Client: The target is a peptidyl-prolyl cis-trans isomerase: MSELIIEDVTEGSGPEAKSGQQVSVHYTGWLKDNGQKFDSSKDRGQPFSFPLGAGHVIKGWDQGVQGMKVGGTRKLTIPAELGYGTRGAGGVIPPNATLVFEVELLGIN

The starting nanobody, numbered sequentially along its chain, is: EVQLVESGGGLVQTGDSLRLSCAASGSTSGIITMAWFRQAPGKQRELVARVESNGITNYADFAKVRFTISRDTAKQTVYLQMSSLRPEDTAVYYCAVWTLRTDYWGQGTQVTVSS

Folding the sequences together gives this model.
């Protein structure tokens, strides 16, 4: 079984994100196997916000964003079972894909 | 959960135009990308066009000239304006959305283009 790999690129100095909080991030995601970018909130010019730990995002995010401090950036390597699984996502994410995200925590509301 | 309702399909003649609509409801605040796919009989489902929340679009080569995707963010509705329709455009057209949780798909709407 593959596990979630969490690497702190930059440790933030602000408040720590915890389950139950609304968090705001910028992120970039790509497929590990070929390096292809599939999504980025920066390309859209708007942060993405979600309730942490609530199952509103893939499991790798709910696990990997916990404990980030505002201002920090993490690199998350997410195995398929914590991402989009054997099904993938509509021709954007192939089946059994390992994902790599860089996630910057911008704020906690 | 996100629910998707497609409309606007039907039987038209070569050269006609159609506008497809897809309204998203439910937990729509997490929608990142909205798209149209199509699947002709005996063929694999293929992307037609996609649109991001900031309006950036991407089209399949066959759609670049004749089709326009657009998005009404306030209504969480995506549109596909199809013009100069040809018999080879005959397919079931599917609405799809992506969130960071999963993708969601509509039931599809049939477009049939007669010669």
């Amino acid at each position: 079984m593959s596990e979630l790999i969490i690497e702190d690129v930059t440790e933030g100095s602000g408040p720590e994100a915890k389950s139950g909080q609304q968090v705001s991030v910028h992120y970039t995601g790509w497929l590990k196997d070929n390096g292809q970018k599939f999504d980025s909130s920066k390309d859209r010019g708007q942060p993405f916000s979600f309730p942490l730990g609530a199952g509103h995002v893939i499991k790798g995010w709910d696990q990997g964003v916990q404990g980030m401090k505002v201002g920090g950036t993490r690199k998350l390597t997410i195995p398929a079972e914590l991402g989009y699984g054997t099904r993938g996502a509509g021709g954007v994410i192939p089946p059994n894909a390992t994902l790599v995200f860089e996630v910057e925590l911008l704020g906690i509301n | 959960e996100v629910q998707l309702v497609e409309s606007g399909g039907g039987l038209v003649q070569t050269g006609d135009s159609l506008r497809l609509s897809c309204a998203a409801s439910g937990s729509t605040s997490g929608i990142i990308t909205m798209a149209w796919f199509r699947q002709a009989p005996g063929k694999q489902r293929e992307l037609v066009a996609r649109v991001e929340s900031n309006g950036i679009t991407n089209y399949a080569d066959f759609a670049k000239v004749r089709f326009t995707i657009s998005r009404d963010t306030a209504k969480q509705t995506v549109y596909l304006q199809m013009s100069s329709l040809r018999p080879e455009d005959t397919a079931v057209y599917y609405c799809a959305v992506w969130t960071l949780r999963t993708d969601y798909w509509g039931q599809g709407t049939q477009v049939t283009v007669s010669s």

How does it sit?

Consultant: Its CDR3 reaches into a largely aromatic pocket, while CDR2 lies by target D39, D43 and R44. Structures and outcomes alike are computed rather than measured, each effect coming from a comparison of predicted interfaces. Mutations are made in the binder, always on the template, meaning the best design so far.

Client: In CDR3, R101 hydrogen-bonds to the backbone of target G55 and rests against H56. Does predicted binding drop with R101→V?

Consultant: Yes, it drops, and no reliable pose emerges. Short, branched valine may fit this stretch of loop poorly.

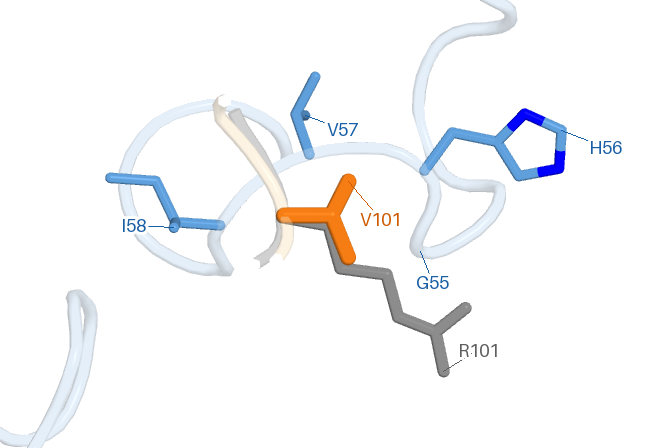
R101→V beside target G55, H56, V57 and I58, with the old side chain gray, the new one orange and target residues blue. Only one of the repeated predictions is pictured each time, with dashes for its possible hydrogen bonds; the text counts only contacts that most of the models share.

Client: I56 in CDR2 grazes target D43. Does I56→L bring stronger predicted binding?

Consultant: No, it matches the template, which stays. Leucine only brushes target D43 and R44, so this position seems peripheral.

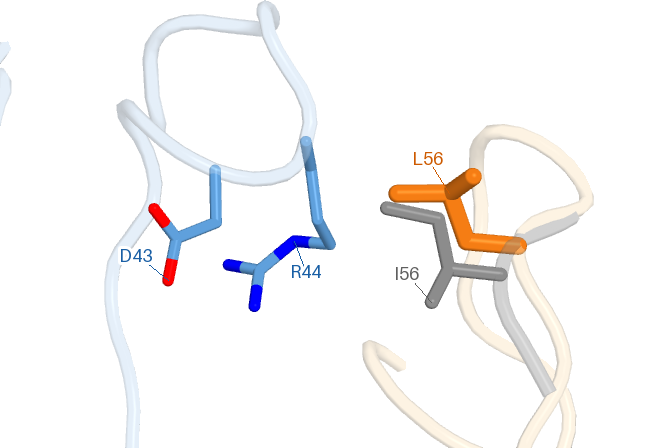
I56→L near target D43 and R44.

Client: Back to R101, against target G55 and H56. Say whether R101→P raises predicted binding.

Consultant: It doesn't; it lowers it, leaving the pose uncertain. Proline restricts the backbone and may distort the loop beside the pocket.

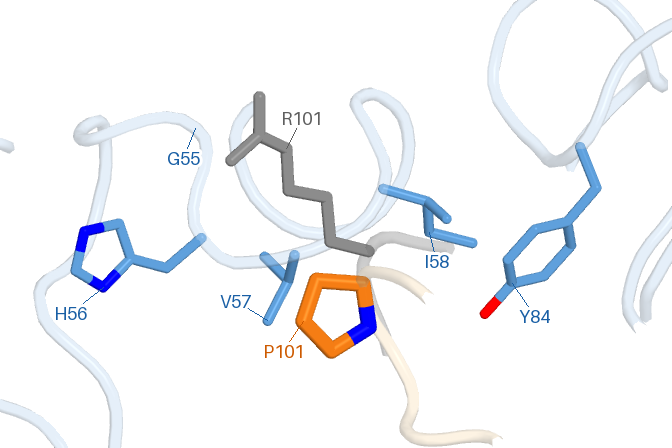
R101→P with target G55, H56, V57, I58 and Y84.

Client: L100 in CDR3 nestles among target Y27, F48, V57, W61 and F101, its backbone bonding to I58 and Y84. Is L100→D a predicted downgrade?

Consultant: Yes, a downgrade, with no dependable pose. Burying a charge among hydrophobic side chains is probably too costly.

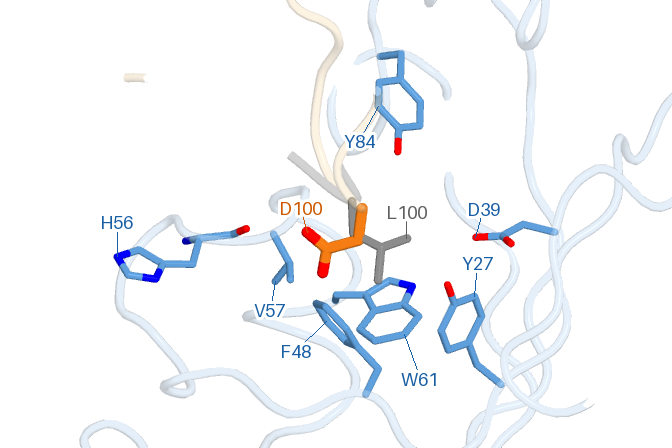
L100→D, overlaid on the template's pose, among target Y27, F48, V57, W61 and Y84.

Client: S53 in CDR2 hydrogen-bonds to target R44. D103 in CDR3 forms a salt bridge with target R87 and contacts A89 and G90. True or false: S53→G + D103→S strengthens predicted binding.

Consultant: False; it weakens, and the placement becomes unclear. Two polar anchors are altered together, so either could be responsible.

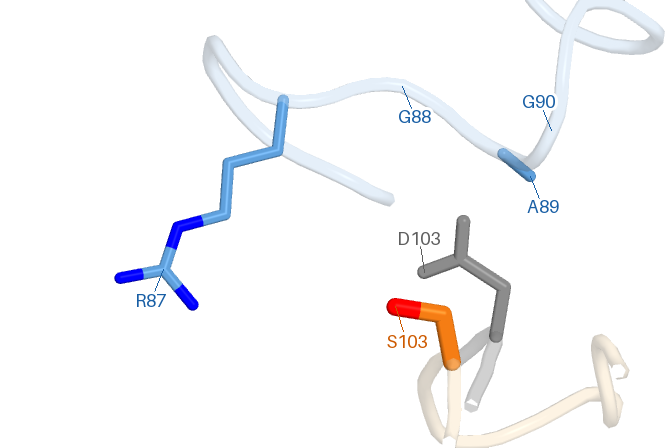
D103→S beside target R87, G88, A89 and G90.

Client: G30 in CDR1 skims target F48, while N54 in CDR2 bonds to the backbone of target D43 and leans on R44. Judge G30→P + N54→S: does modelled binding drop?

Consultant: No, it holds steady, and the template stays. Proline settles against target F48, while serine just grazes D43. Gains and losses may cancel.

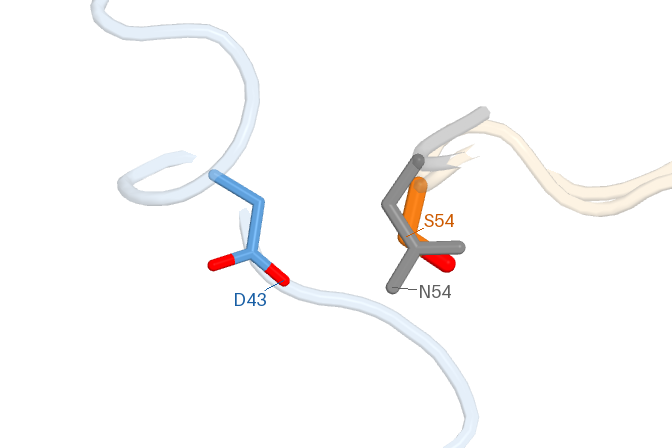
N54→S near target D43, with the old binder overlaid on the new pose.

Client: W98 in CDR3 bonds to the backbone of target A89 and covers G90 and V92. Does W98→Q bring stronger predicted binding?

Consultant: No, binding weakens, with no trustworthy pose. Glutamine can donate a hydrogen bond but probably cannot replace the broad ring against this glycine-rich loop.

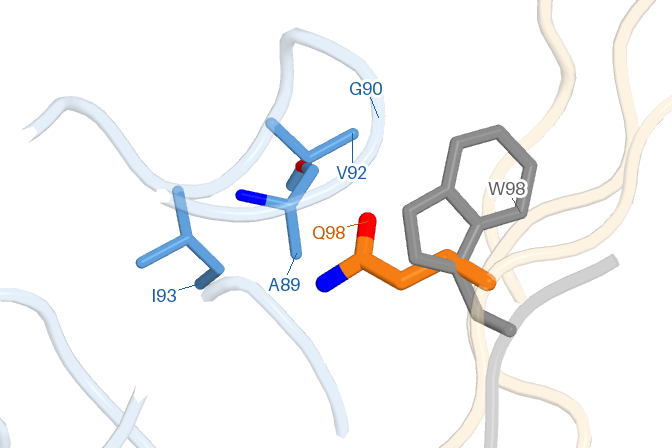
W98→Q beside target A89, G90, V92 and I93.

Client: T33 in CDR1 has no steady contact, and E52 in CDR2 sits near the like-charged target D39. Say whether T33→V + E52→R raises predicted binding.

Consultant: It does, greatly, and this becomes the template. The pose shifts: both new residues meet target V92, and R52 bonds to the backbone of K37. Binder R50 now reaches target G91, and binder S53 bonds to D39, though CDR3 gives up some contacts. Relieved repulsion and added packing are both plausible causes, and this round cannot separate them.

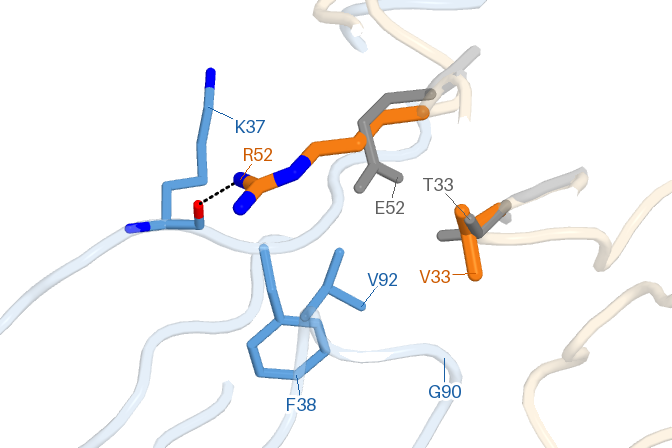
T33→V + E52→R near target K37, F38, G90 and V92, with the old binder overlaid on the new pose.

Client: Now N54 only brushes target D43, N58 in CDR2 has no steady partner, and D103 pairs with target R87. Is N54→S + N58→E + D103→E a predicted downgrade?

Consultant: No, an upgrade, and all three carry forward. Their contacts are essentially unchanged, and binder R52 loses its bond to target K37, so the contacts don't explain the gain. Longer glutamate might reach target R87 more comfortably, but that mutation isn't isolated.

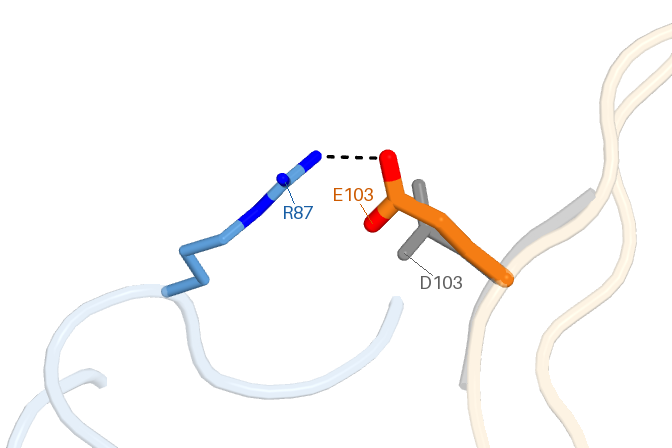
D103→E beside target R87.

Client: R101 still touches target G55 and H56. True or false: R101→L strengthens predicted binding.

Consultant: False; it is essentially unchanged, so arginine stays. Leucine lies along target G55, H56 and V57. The charge therefore seems dispensable. Valine and proline, tried on the earlier template, may have lacked the reach or backbone freedom.

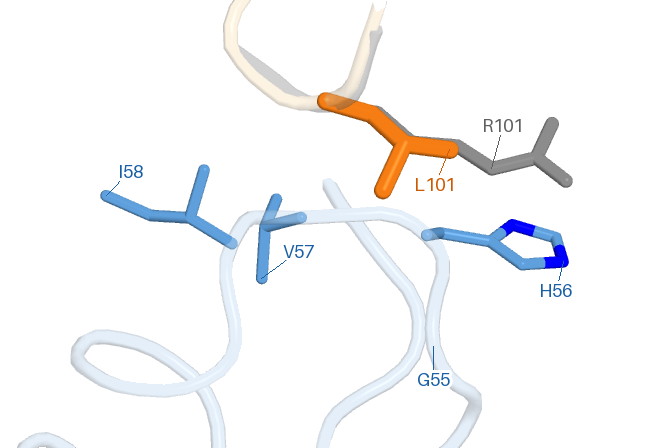
R101→L along target G55, H56, V57 and I58.

Client: T28 in CDR1 makes no lasting target contact. Does predicted binding drop with T28→I?

Consultant: No, it climbs, and I28 joins the template. Isoleucine has no steady contact either, but binder R50 gains packing on target V92. Any effect is presumably indirect, perhaps through the shape of CDR1.

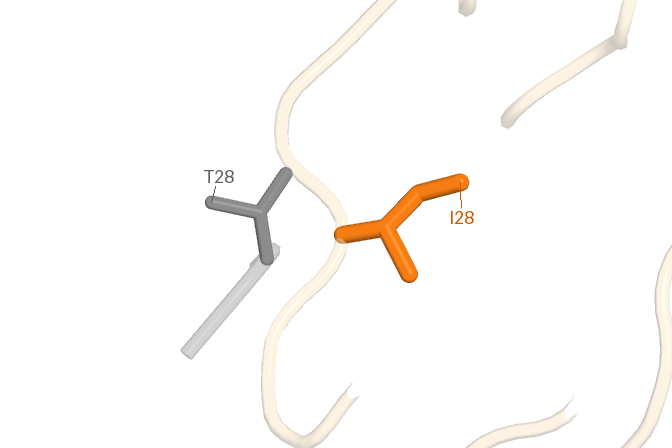
T28→I, with no target residue close enough to show.

Client: I32 in CDR1 rests on target D39. In CDR2, R50 bonds to the backbone of target G90 and lies over G91 and V92, and R52 also touches V92. Does I32→P + R50→H + R52→G bring stronger predicted binding?

Consultant: No, it weakens sharply, and no pose is convincing. Shortening both arginines probably uncovers the target loop, while proline may bend CDR1. Their shares are unknown.

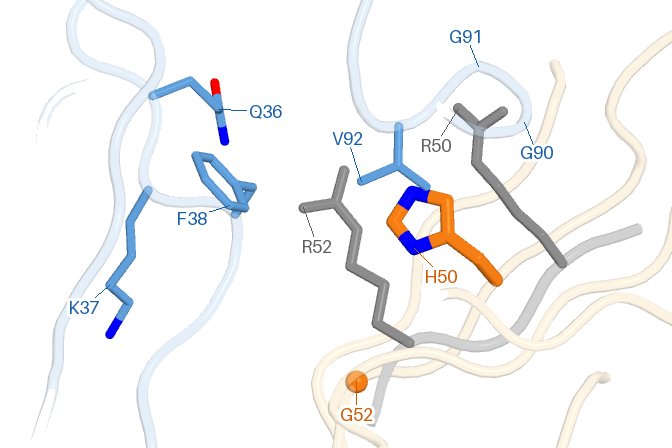
R50→H + R52→G near target K37, F38, G90, G91 and V92.

Client: S53 hydrogen-bonds to target D39 and R44. Say whether S53→R raises predicted binding.

Consultant: It doesn't; binding is flat, and serine stays. Arginine forms a salt bridge with target D39 and bonds to Y27, but loses the hydrogen bond to R44. That looks like an even trade.

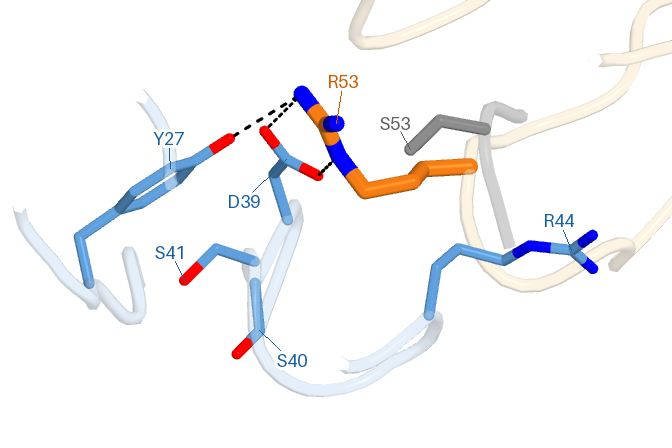
S53→R among target Y27, D39, S40, S41 and R44.

Client: R52 lies against target V92, E58 grazes it, and E103 pairs with target R87. Is R52→I + E58→Y + E103→H a predicted downgrade?

Consultant: Yes, a large one. Isoleucine keeps the contact with target V92, tyrosine finds no steady partner, and histidine scarcely reaches R87. Binder R50 also loses its bond to target G90. The broken salt bridge is a likely contributor, though not an isolated one.

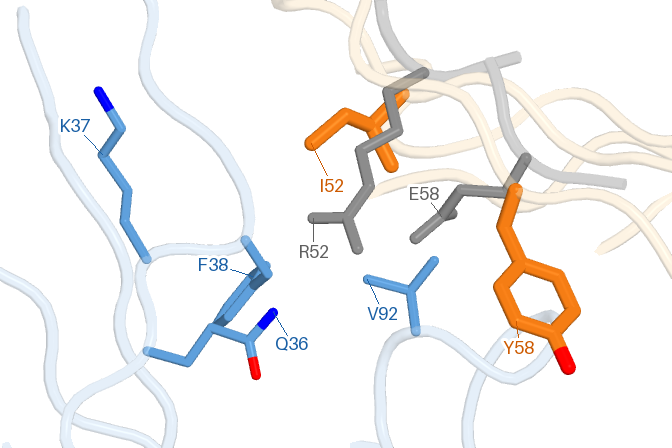
R52→I + E58→Y near target Q36, K37, F38 and V92.

Client: S53 bonds to target D39 and R44, W98 covers target A89 and G90, and L100 fills the pocket. True or false: S53→W + W98→L + L100→I strengthens predicted binding.

Consultant: False; it gets much weaker. W53 leans on target R44 without either hydrogen bond, L98 touches Y84, A89 and V92, and I100 stays in the pocket but loses Y27. Binder E103's salt bridge also disappears. The new hydrophobic contacts apparently don't repay these losses, though no single mutation can be blamed.

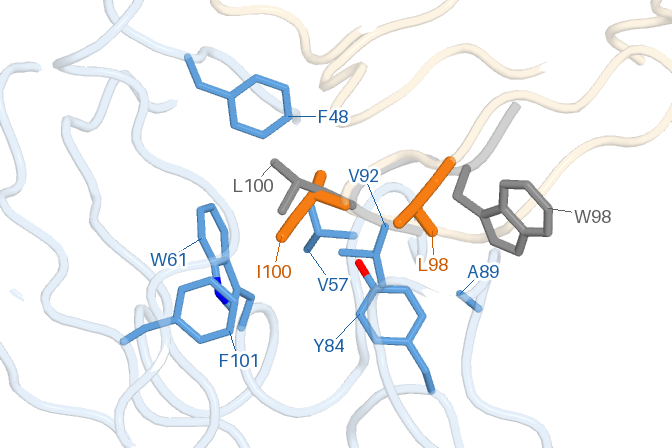
W98→L + L100→I among target F48, V57, W61, Y84, A89, V92 and F101.

Client: S54 just brushes target D43. Judge S54→H: does modelled binding drop?

Consultant: Yes, it drops, so serine stays. Histidine packs against target D43, and that added contact doesn't explain the loss. Its bulk may be awkward here.

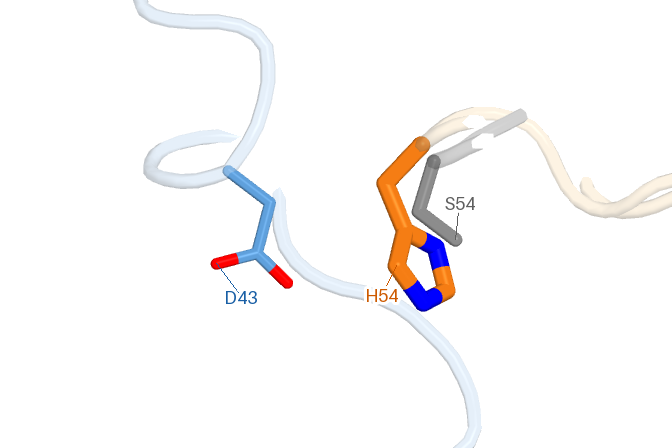
S54→H beside target D43.

Client: Which design comes out best?

Consultant: The one carrying T28→I + T33→V + E52→R + N54→S + N58→E + D103→E. It is predicted to bind far better than the start, with a confidently modelled interface.

Its sequence is: EVQLVESGGGLVQTGDSLRLSCAASGSISGIIVMAWFRQAPGKQRELVARVRSSGITEYADFAKVRFTISRDTAKQTVYLQMSSLRPEDTAVYYCAVWTLRTEYWGQGTQVTVSS

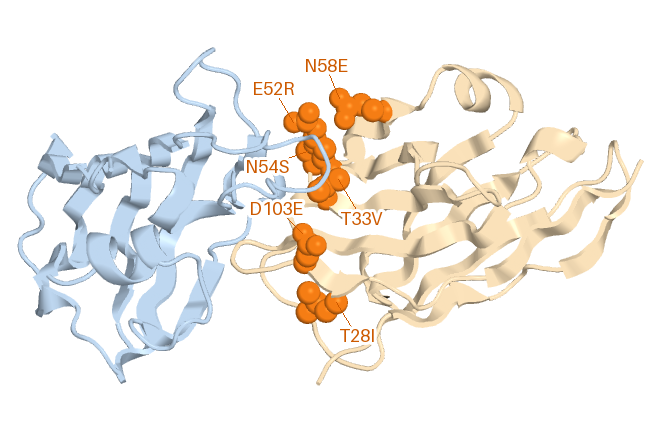
The whole final complex, target pale blue and binder pale orange, with side chains that differ from the start as orange spheres.

Client: What does this target want from a binder?

Consultant: The predictions favor a hydrophobic side chain, leucine at binder position 100, in the pocket of target Y27, F48, W61 and F101. Around it, they favor tryptophan at 98 against target A89 and G90, arginine or leucine at 101 along H56, and an acid at 103 facing R87.

In the best design, binder V33, R50 and R52 cover the target's G90 to V92 loop, and a hydrogen-bonding residue at 53 meets D39, although evidence for these comes mostly from combined mutations. Isoleucine at binder position 28 seems to help indirectly.

The predictions argue against aspartate at 100, glutamine at 98, valine or proline at 101, and histidine at 54. More tentatively, they disfavor an acid at 52 near target D39, shortening both CDR2 arginines, and giving up the salt bridge to target R87.